Antibody Fv design against a gammaproteobacterial glutaredoxin

A phenylalanine near the end of a helix, set among acidic side chains, is the most distinctive residue of this site on a glutaredoxin from Gammaproteobacteria. All structures and binding outcomes described here were computed by a prediction model, and none was measured.

Target sequence: MKNIKVLGSGCANCRKTCQVIEEVAFDAGETIQLEKVDAIEEIARYGILRTPGVVMDGKVVHSGGVPEREKVAQWFAHH

Starting Fv: VH: QVQLVQSGAEVKKPGASVKVSCKAFGYKFLGYSIHWVRQAPGQGLEWVGWIFPVTGKTNYAQKFQGRVTMTRDTSISTAYMELSRLRSDDTAVYYCARLAGFRSGDPIWGQGTMVTVSS VL: DIQMTQSPSSVSASVGDRVTIACRASESIDDDLNWYQQRPGKAPQLLIYAASNLKSGVPSRFSGSGSGTDFTLTINSLQPEDFATYYCQQSYDRELTFGGGTKLEIK

A model of the two together, with the target as the first chain:
């Protein structure tokens, strides 16, 4: 199971980002736990410059704009 | 334009294998699962399995477990389905499809590949 | 896997009729249910996704309803082009399954 945080202020791009991640995880056959994070202090802790940001298992994998579906698919590739 | 193009019709004898190809055009192949669905003449649709192109991870319907192998070649945006130990009731049109996830309303189906198994 | 039971297996109707087709899942699939139309010799075409959402370009005489285990496709004021076979398909489980189909024939 992958733990994924979407960092943002509840904007439309953050909601779209959540949707893309859920759809790709389904296609990848991966179980995820997805959390929206909009508290400014928590977002700042990850050091991203632009929202939406995406953190997967504690690592920042994306910053700024809705990620492309192909980019999200790559997050589930380990080898 | 977005499309899936499949290899041509096949005629096989019982016990042989068949490998059907499915080439993707006009979209990012790595971003979507490819499903395989078959339809025997005059019958309903039957799901065979899926492959996720980035990882090559597969999931097969129990009925086909042990006889089907799904692979892909990401360099040419092509998915493959191989079915072995063919028997007459494997005669069907085999479709590949980029099926929508639970919220997508934009599936793409290949044109189908007729596989005929007869002695 | 989740079994989809579709009824009736065939229906004979006239242009202008209202037709309903039922689909039942063996376990709850929330609203993760799609409806397809298939004409002879063609690949299936999506009509409705997520139980009740009409795909863009599909006529408004088509509607879907239901959640959980019981779902319905309704065609109001049947047109000649609607004579086809209809399939439900669940997308709740990654092992997708289809209903057995309903053939809609002209009376």

Numbering is sequential along each chain. Binder residues are marked heavy or light, and unmarked residues belong to the target. Each candidate was built on the best design so far, and its mutations were carried forward only where stated.

The first candidate was heavy W50K + light R94N. The tryptophan had rested on G29, while the arginine lay against F26 and G29 and hydrogen-bonded to the backbone of F26 and E30. When the pair was introduced, the prediction was looser binding. The lysine reached the D27 backbone, but the asparagine only grazed F26 and G29, so the new bond probably could not repay the lost contacts.

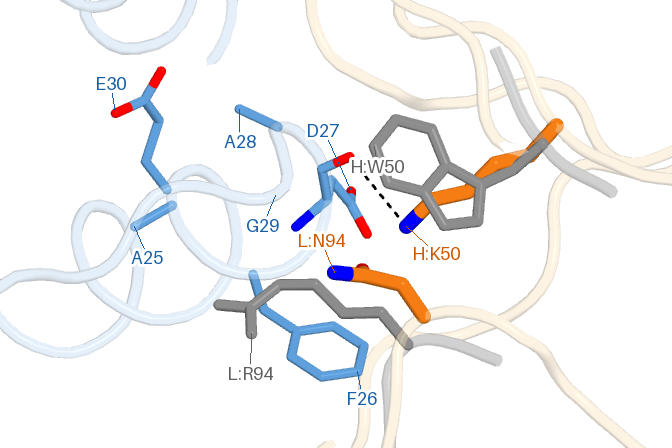
Heavy W50K + light R94N near F26, D27 and G29, with old side chains gray, new ones orange and target residues blue. Throughout, dashed lines are the polar contacts of just the one model drawn; a bond that most other predictions lack is treated as absent in the text.

Heavy W50S changed only the tryptophan over G29. Given this mutation, the candidate was expected to fall short of the best design so far. The serine made no lasting contact, although heavy F102 and heavy S104 picked up E23. Glycine leaves its backbone exposed, and a broad ring probably covered it better.

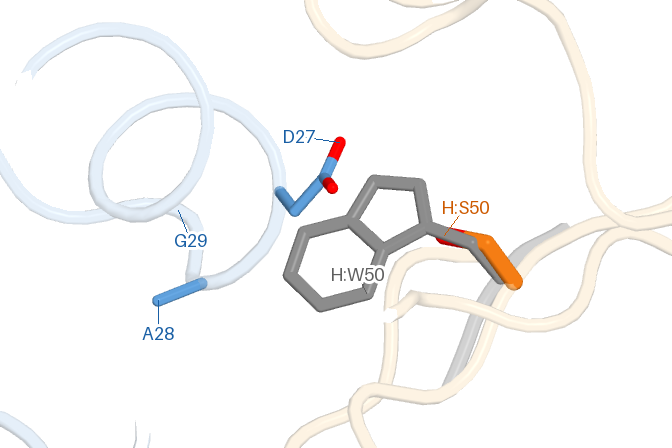
Heavy W50S near D27, A28 and G29.

Heavy W50N + heavy F52W replaced both the ring on G29 and the phenylalanine touching D27, A28 and A73. In predicted binding, this was a large step backward. The Fv could not be placed reliably, so there were no contacts to explain the loss.

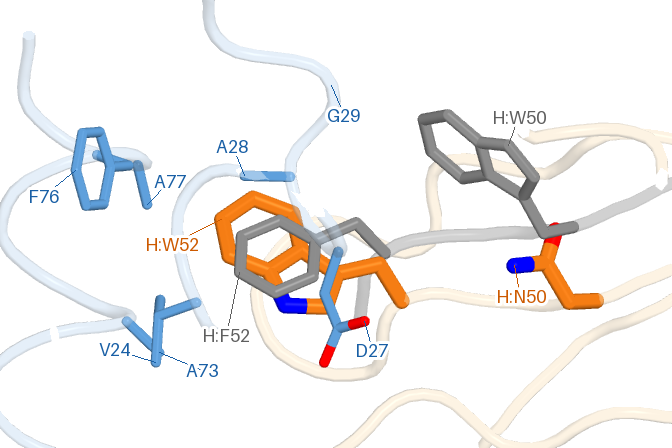
Heavy W50N + heavy F52W near D27, A28, G29 and A73.

Heavy K28T removed a lysine that formed a salt bridge with E68. It seemed not to matter for computed binding. The threonine leaned on E70, and heavy S33 gained a backbone hydrogen bond to D27, suggesting that the salt bridge was dispensable or easily offset.

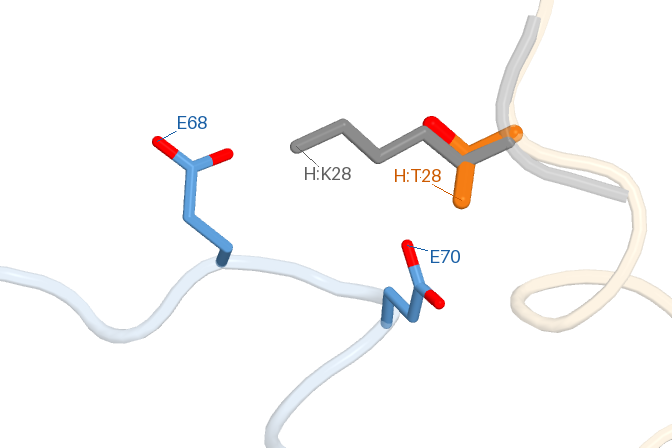
Heavy K28T near E68 and E70.

Heavy L30R + heavy Y32V altered the CDR-H1 side chains lying against E70 and R69, respectively. Predicted binding strength was far lower than for the best design so far. No trustworthy pose emerged, leaving both the cause and each mutation's share unclear.

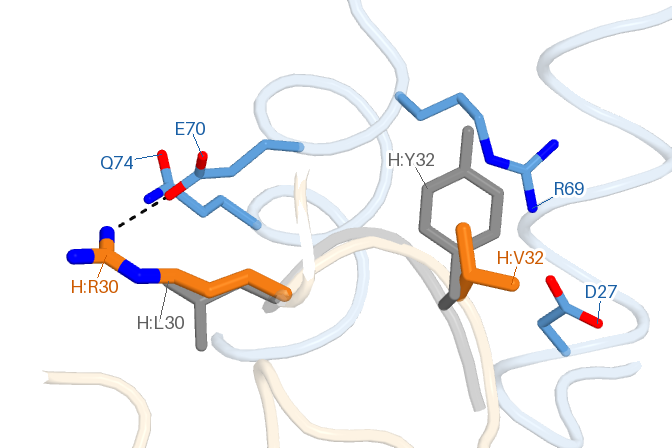
Heavy L30R + heavy Y32V near R69 and E70.

Heavy G31A + light R94K changed a glycine whose backbone bonded to R69 and the arginine spanning F26, G29 and E30. In the model, the candidate performed on par with the best design so far. The alanine kept the bond and added packing on R69 and E70, while the lysine held only G29. At E70, heavy K28 gained a salt bridge and heavy L30 lost contact. Gains and losses may have cancelled.

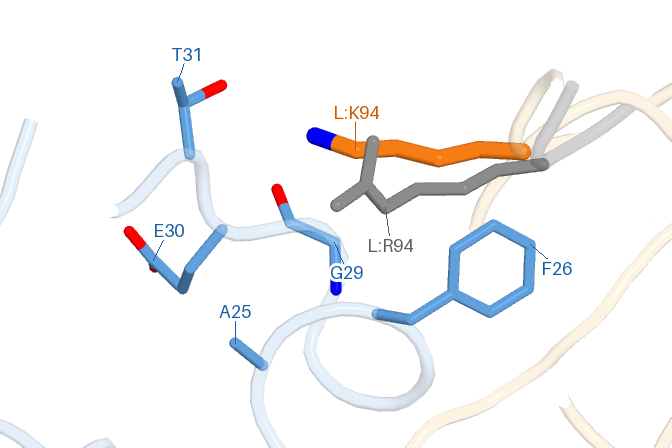
Light R94K near F26, G29 and E30.

Heavy G31N changed that glycine beside R69 on its own. Introducing it gave much looser predicted binding. No dependable pose was available to show why, though asparagine's short polar side chain may have fitted poorly so close to the target.

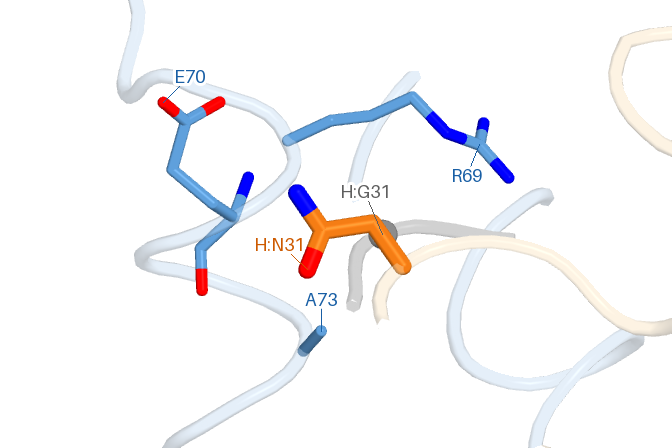
Heavy G31N near R69, E70 and A73.

Heavy Y32I replaced the tyrosine lying against R69. Given isoleucine there, binding was expected to fall below that of the best design so far. The new side chain still touched R69, but a flat aromatic ring probably suited arginine's planar, charged group better than a branched aliphatic chain did.

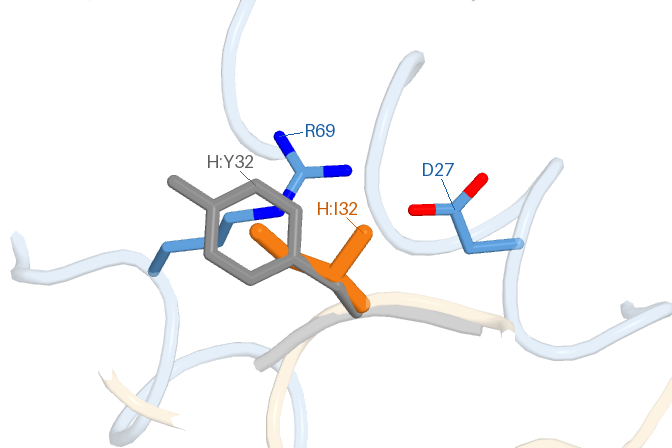
Heavy Y32I near D27 and R69.

Heavy T55S took a methyl group from the CDR-H2 residue touching A77. In terms of modelled binding it was an improvement, and it was carried forward. The serine still met A77, and heavy S33 gained a backbone hydrogen bond to D27. The smaller residue may have let the loops settle better, although that bond had also appeared with heavy K28T without a net gain.

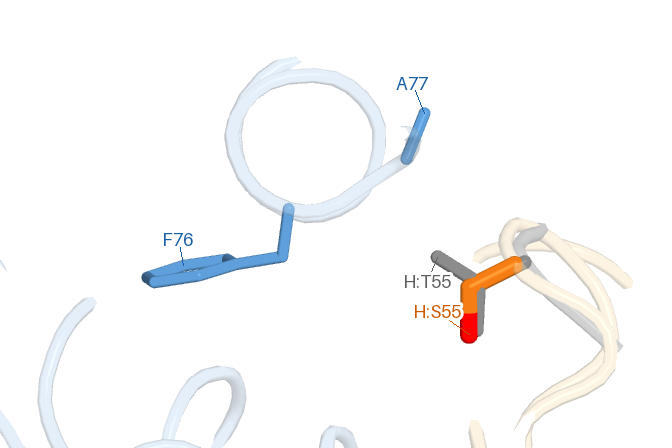
Heavy T55S near F76 and A77.

Heavy F102R + light L96F changed a CDR-H3 phenylalanine, by then touching E22, E23 and F26, and a CDR-L3 leucine with no stable contact. The pair seemed to help predicted binding, and both were kept. Both new side chains lay against F26, and a backbone hydrogen bond to D27 passed from heavy S33 to heavy G101. Enclosing F26 between the chains and bringing positive charge near an acidic helix were both plausible reasons, but neither mutation was tested alone.

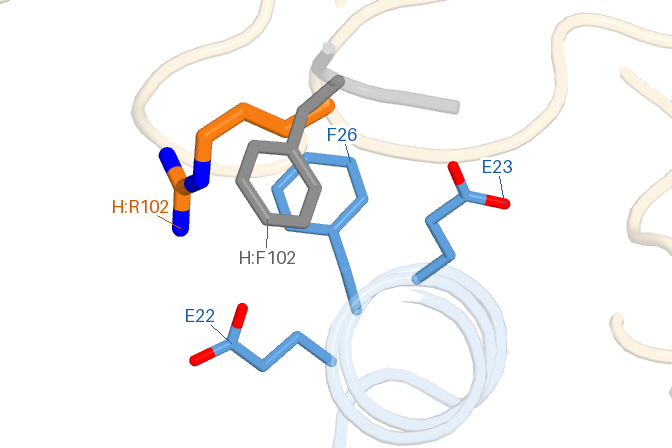
Heavy F102R near E22, E23 and F26.

Heavy S33N + light Y92R replaced a serine that touched D27 and bonded to its backbone, and a tyrosine that only brushed F26. Computed binding strength seemed level with the best design so far, and the pair was not kept. Both new residues repeated the old contacts. Heavy F52 reached F76 and heavy K57 bonded to the A28 backbone, perhaps offset by heavy G101 losing its bond to D27.

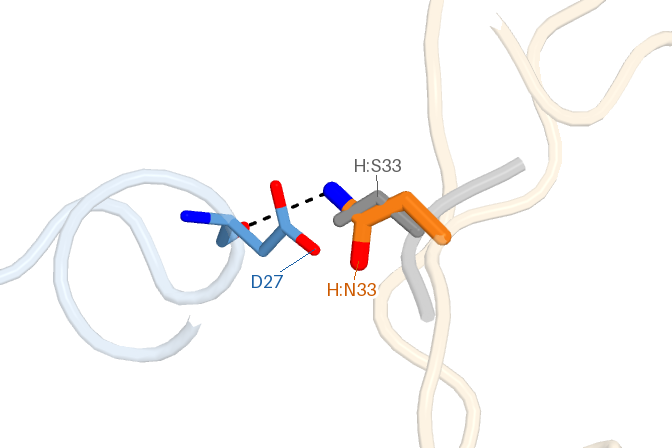
Heavy S33N beside D27.

Heavy V54Y + heavy G101Y put rings in place of a valine against A73, Q74 and A77 and the glycine bonded to D27. The candidate was predicted to perform about as well as the best design so far. Heavy Y54 kept only A73 and Q74, and heavy Y101 met F26 as heavy R102 left it. A salt bridge from heavy K57 to E30 also disappeared. The added bulk apparently just traded contacts.

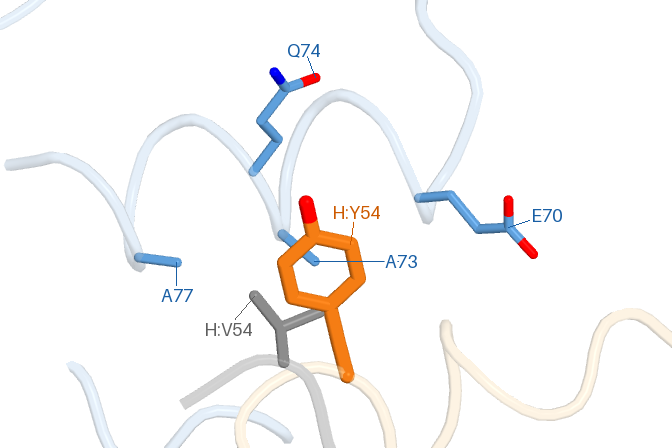
Heavy V54Y near A73, Q74 and A77.

Heavy S33N + light D93S again changed the serine on D27, now alongside an aspartate with no lasting target contact. With these introduced, predicted binding was tighter, and both were carried forward. The asparagine held D27, and the contacts of heavy F52 with F76 and heavy K57 with A28 returned. Light S93 grazed F26, while light R94 lost its bond to that residue's backbone. Removing negative charge near an acidic surface may have helped, though light D93S was never tested alone.

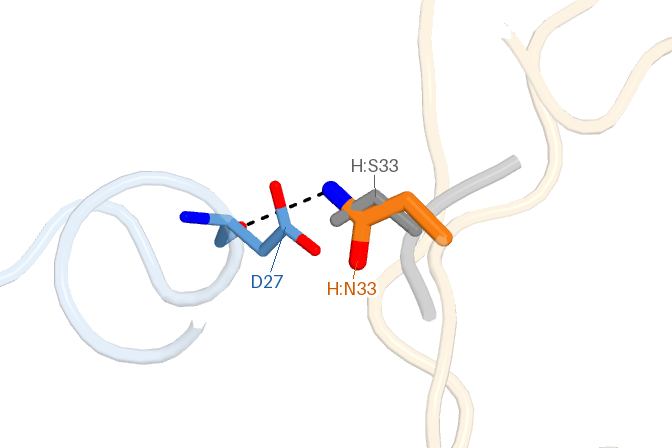
Heavy S33N with the target's D27.

Heavy G31K + light R94Q replaced the glycine bonded to R69 and the arginine resting on F26 and G29. Given both, the candidate was expected to bind less well than the best design so far. The lysine kept the backbone bond and lay against R69, while the glutamine retained the packing and bonded to the F26 backbone. These contacts did not explain the loss, though a lysine beside R69 may have been repelled.

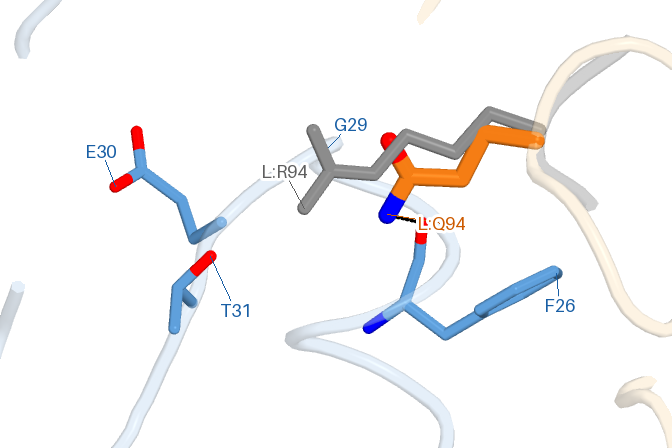
Light R94Q near F26, G29 and E30.

Heavy L30P + heavy F52M changed the leucine on E70 and the ring spanning D27, A28, A73 and F76. For computed binding, this was a long step backward. The proline still touched E70, but the methionine reached only A28 and A73. Heavy W50 also left G29, and heavy V54 left A77. Losing the ring may have unsettled CDR-H2, and proline could also have strained CDR-H1.

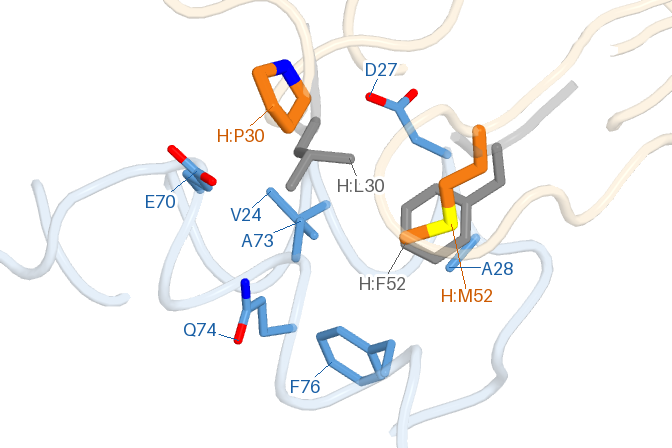
Heavy L30P + heavy F52M near D27, A28, E70, A73 and F76.

Heavy S104N altered a serine that only skimmed E23. It appeared to make no difference to predicted binding. The asparagine found no stable partner, as might be expected at the edge of the interface.

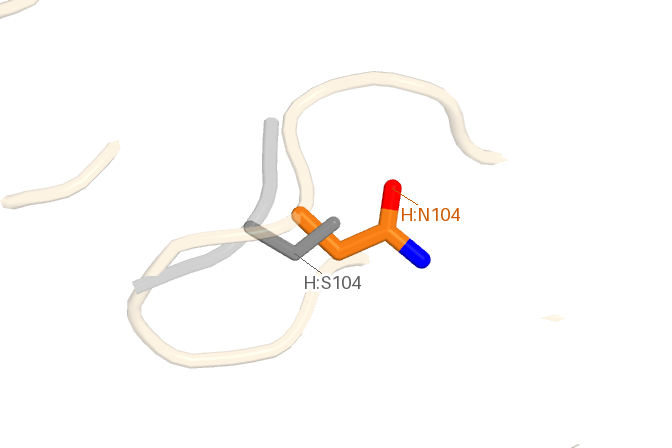
Heavy S104N, with no target residue close enough to be drawn.

Heavy F52I + heavy R102Y replaced the ring over D27, A28, A73 and F76 and the arginine on F26. Modelled binding strength was far below that of the best design so far. The tyrosine touched E22 and F26, but the isoleucine held only A28. Heavy W50 again left G29, and heavy K57 lost its bond to A28. The repeated pattern suggested that heavy F52 supported its neighbours, although it was never mutated alone.

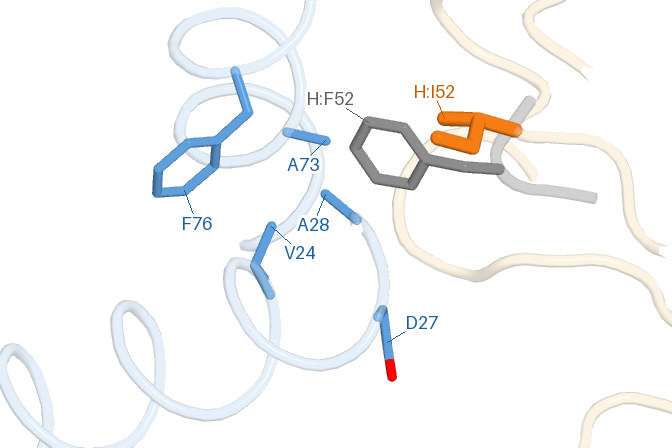
Heavy F52I near D27, A28, A73 and F76.

The best design overall was heavy S33N + heavy T55S + heavy F102R + light D93S + light L96F. It was predicted to bind far better than the starting Fv, with a confidently modelled interface.

Final Fv: VH: QVQLVQSGAEVKKPGASVKVSCKAFGYKFLGYNIHWVRQAPGQGLEWVGWIFPVSGKTNYAQKFQGRVTMTRDTSISTAYMELSRLRSDDTAVYYCARLAGRRSGDPIWGQGTMVTVSS VL: DIQMTQSPSSVSASVGDRVTIACRASESIDDDLNWYQQRPGKAPQLLIYAASNLKSGVPSRFSGSGSGTDFTLTINSLQPEDFATYYCQQSYSREFTFGGGTKLEIK

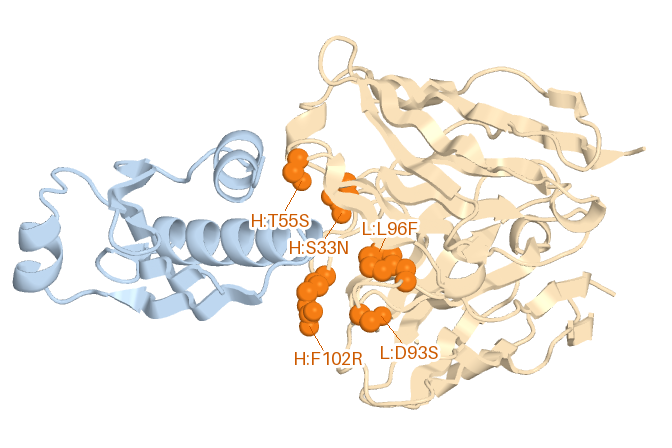
The whole final complex, with the target pale blue, the binder pale orange and the side chains that differ from the start as orange spheres.

Overall, the predictions favored aromatic cover for the stretch from F26 to G29: heavy W50 on G29, heavy F52 bridging D27 and A28 to A73 and F76, and light F96 on F26 alongside heavy R102 and light R94. Around this core, the favored design had a small polar residue at heavy 33 for the D27 backbone, lysine at heavy 57 for E30 and the nearby backbone, and serine at heavy 55 and light 93. R69 was best served by tyrosine at heavy 32 and glycine, or perhaps alanine, at heavy 31. Heavy 28 and heavy 104 tolerated the changes tried. The predictions argued against removing the rings at heavy 32 and heavy 50 or placing asparagine at heavy 31 and, on the evidence of paired mutations only, against lysine at heavy 31 or replacing heavy L30 or heavy F52.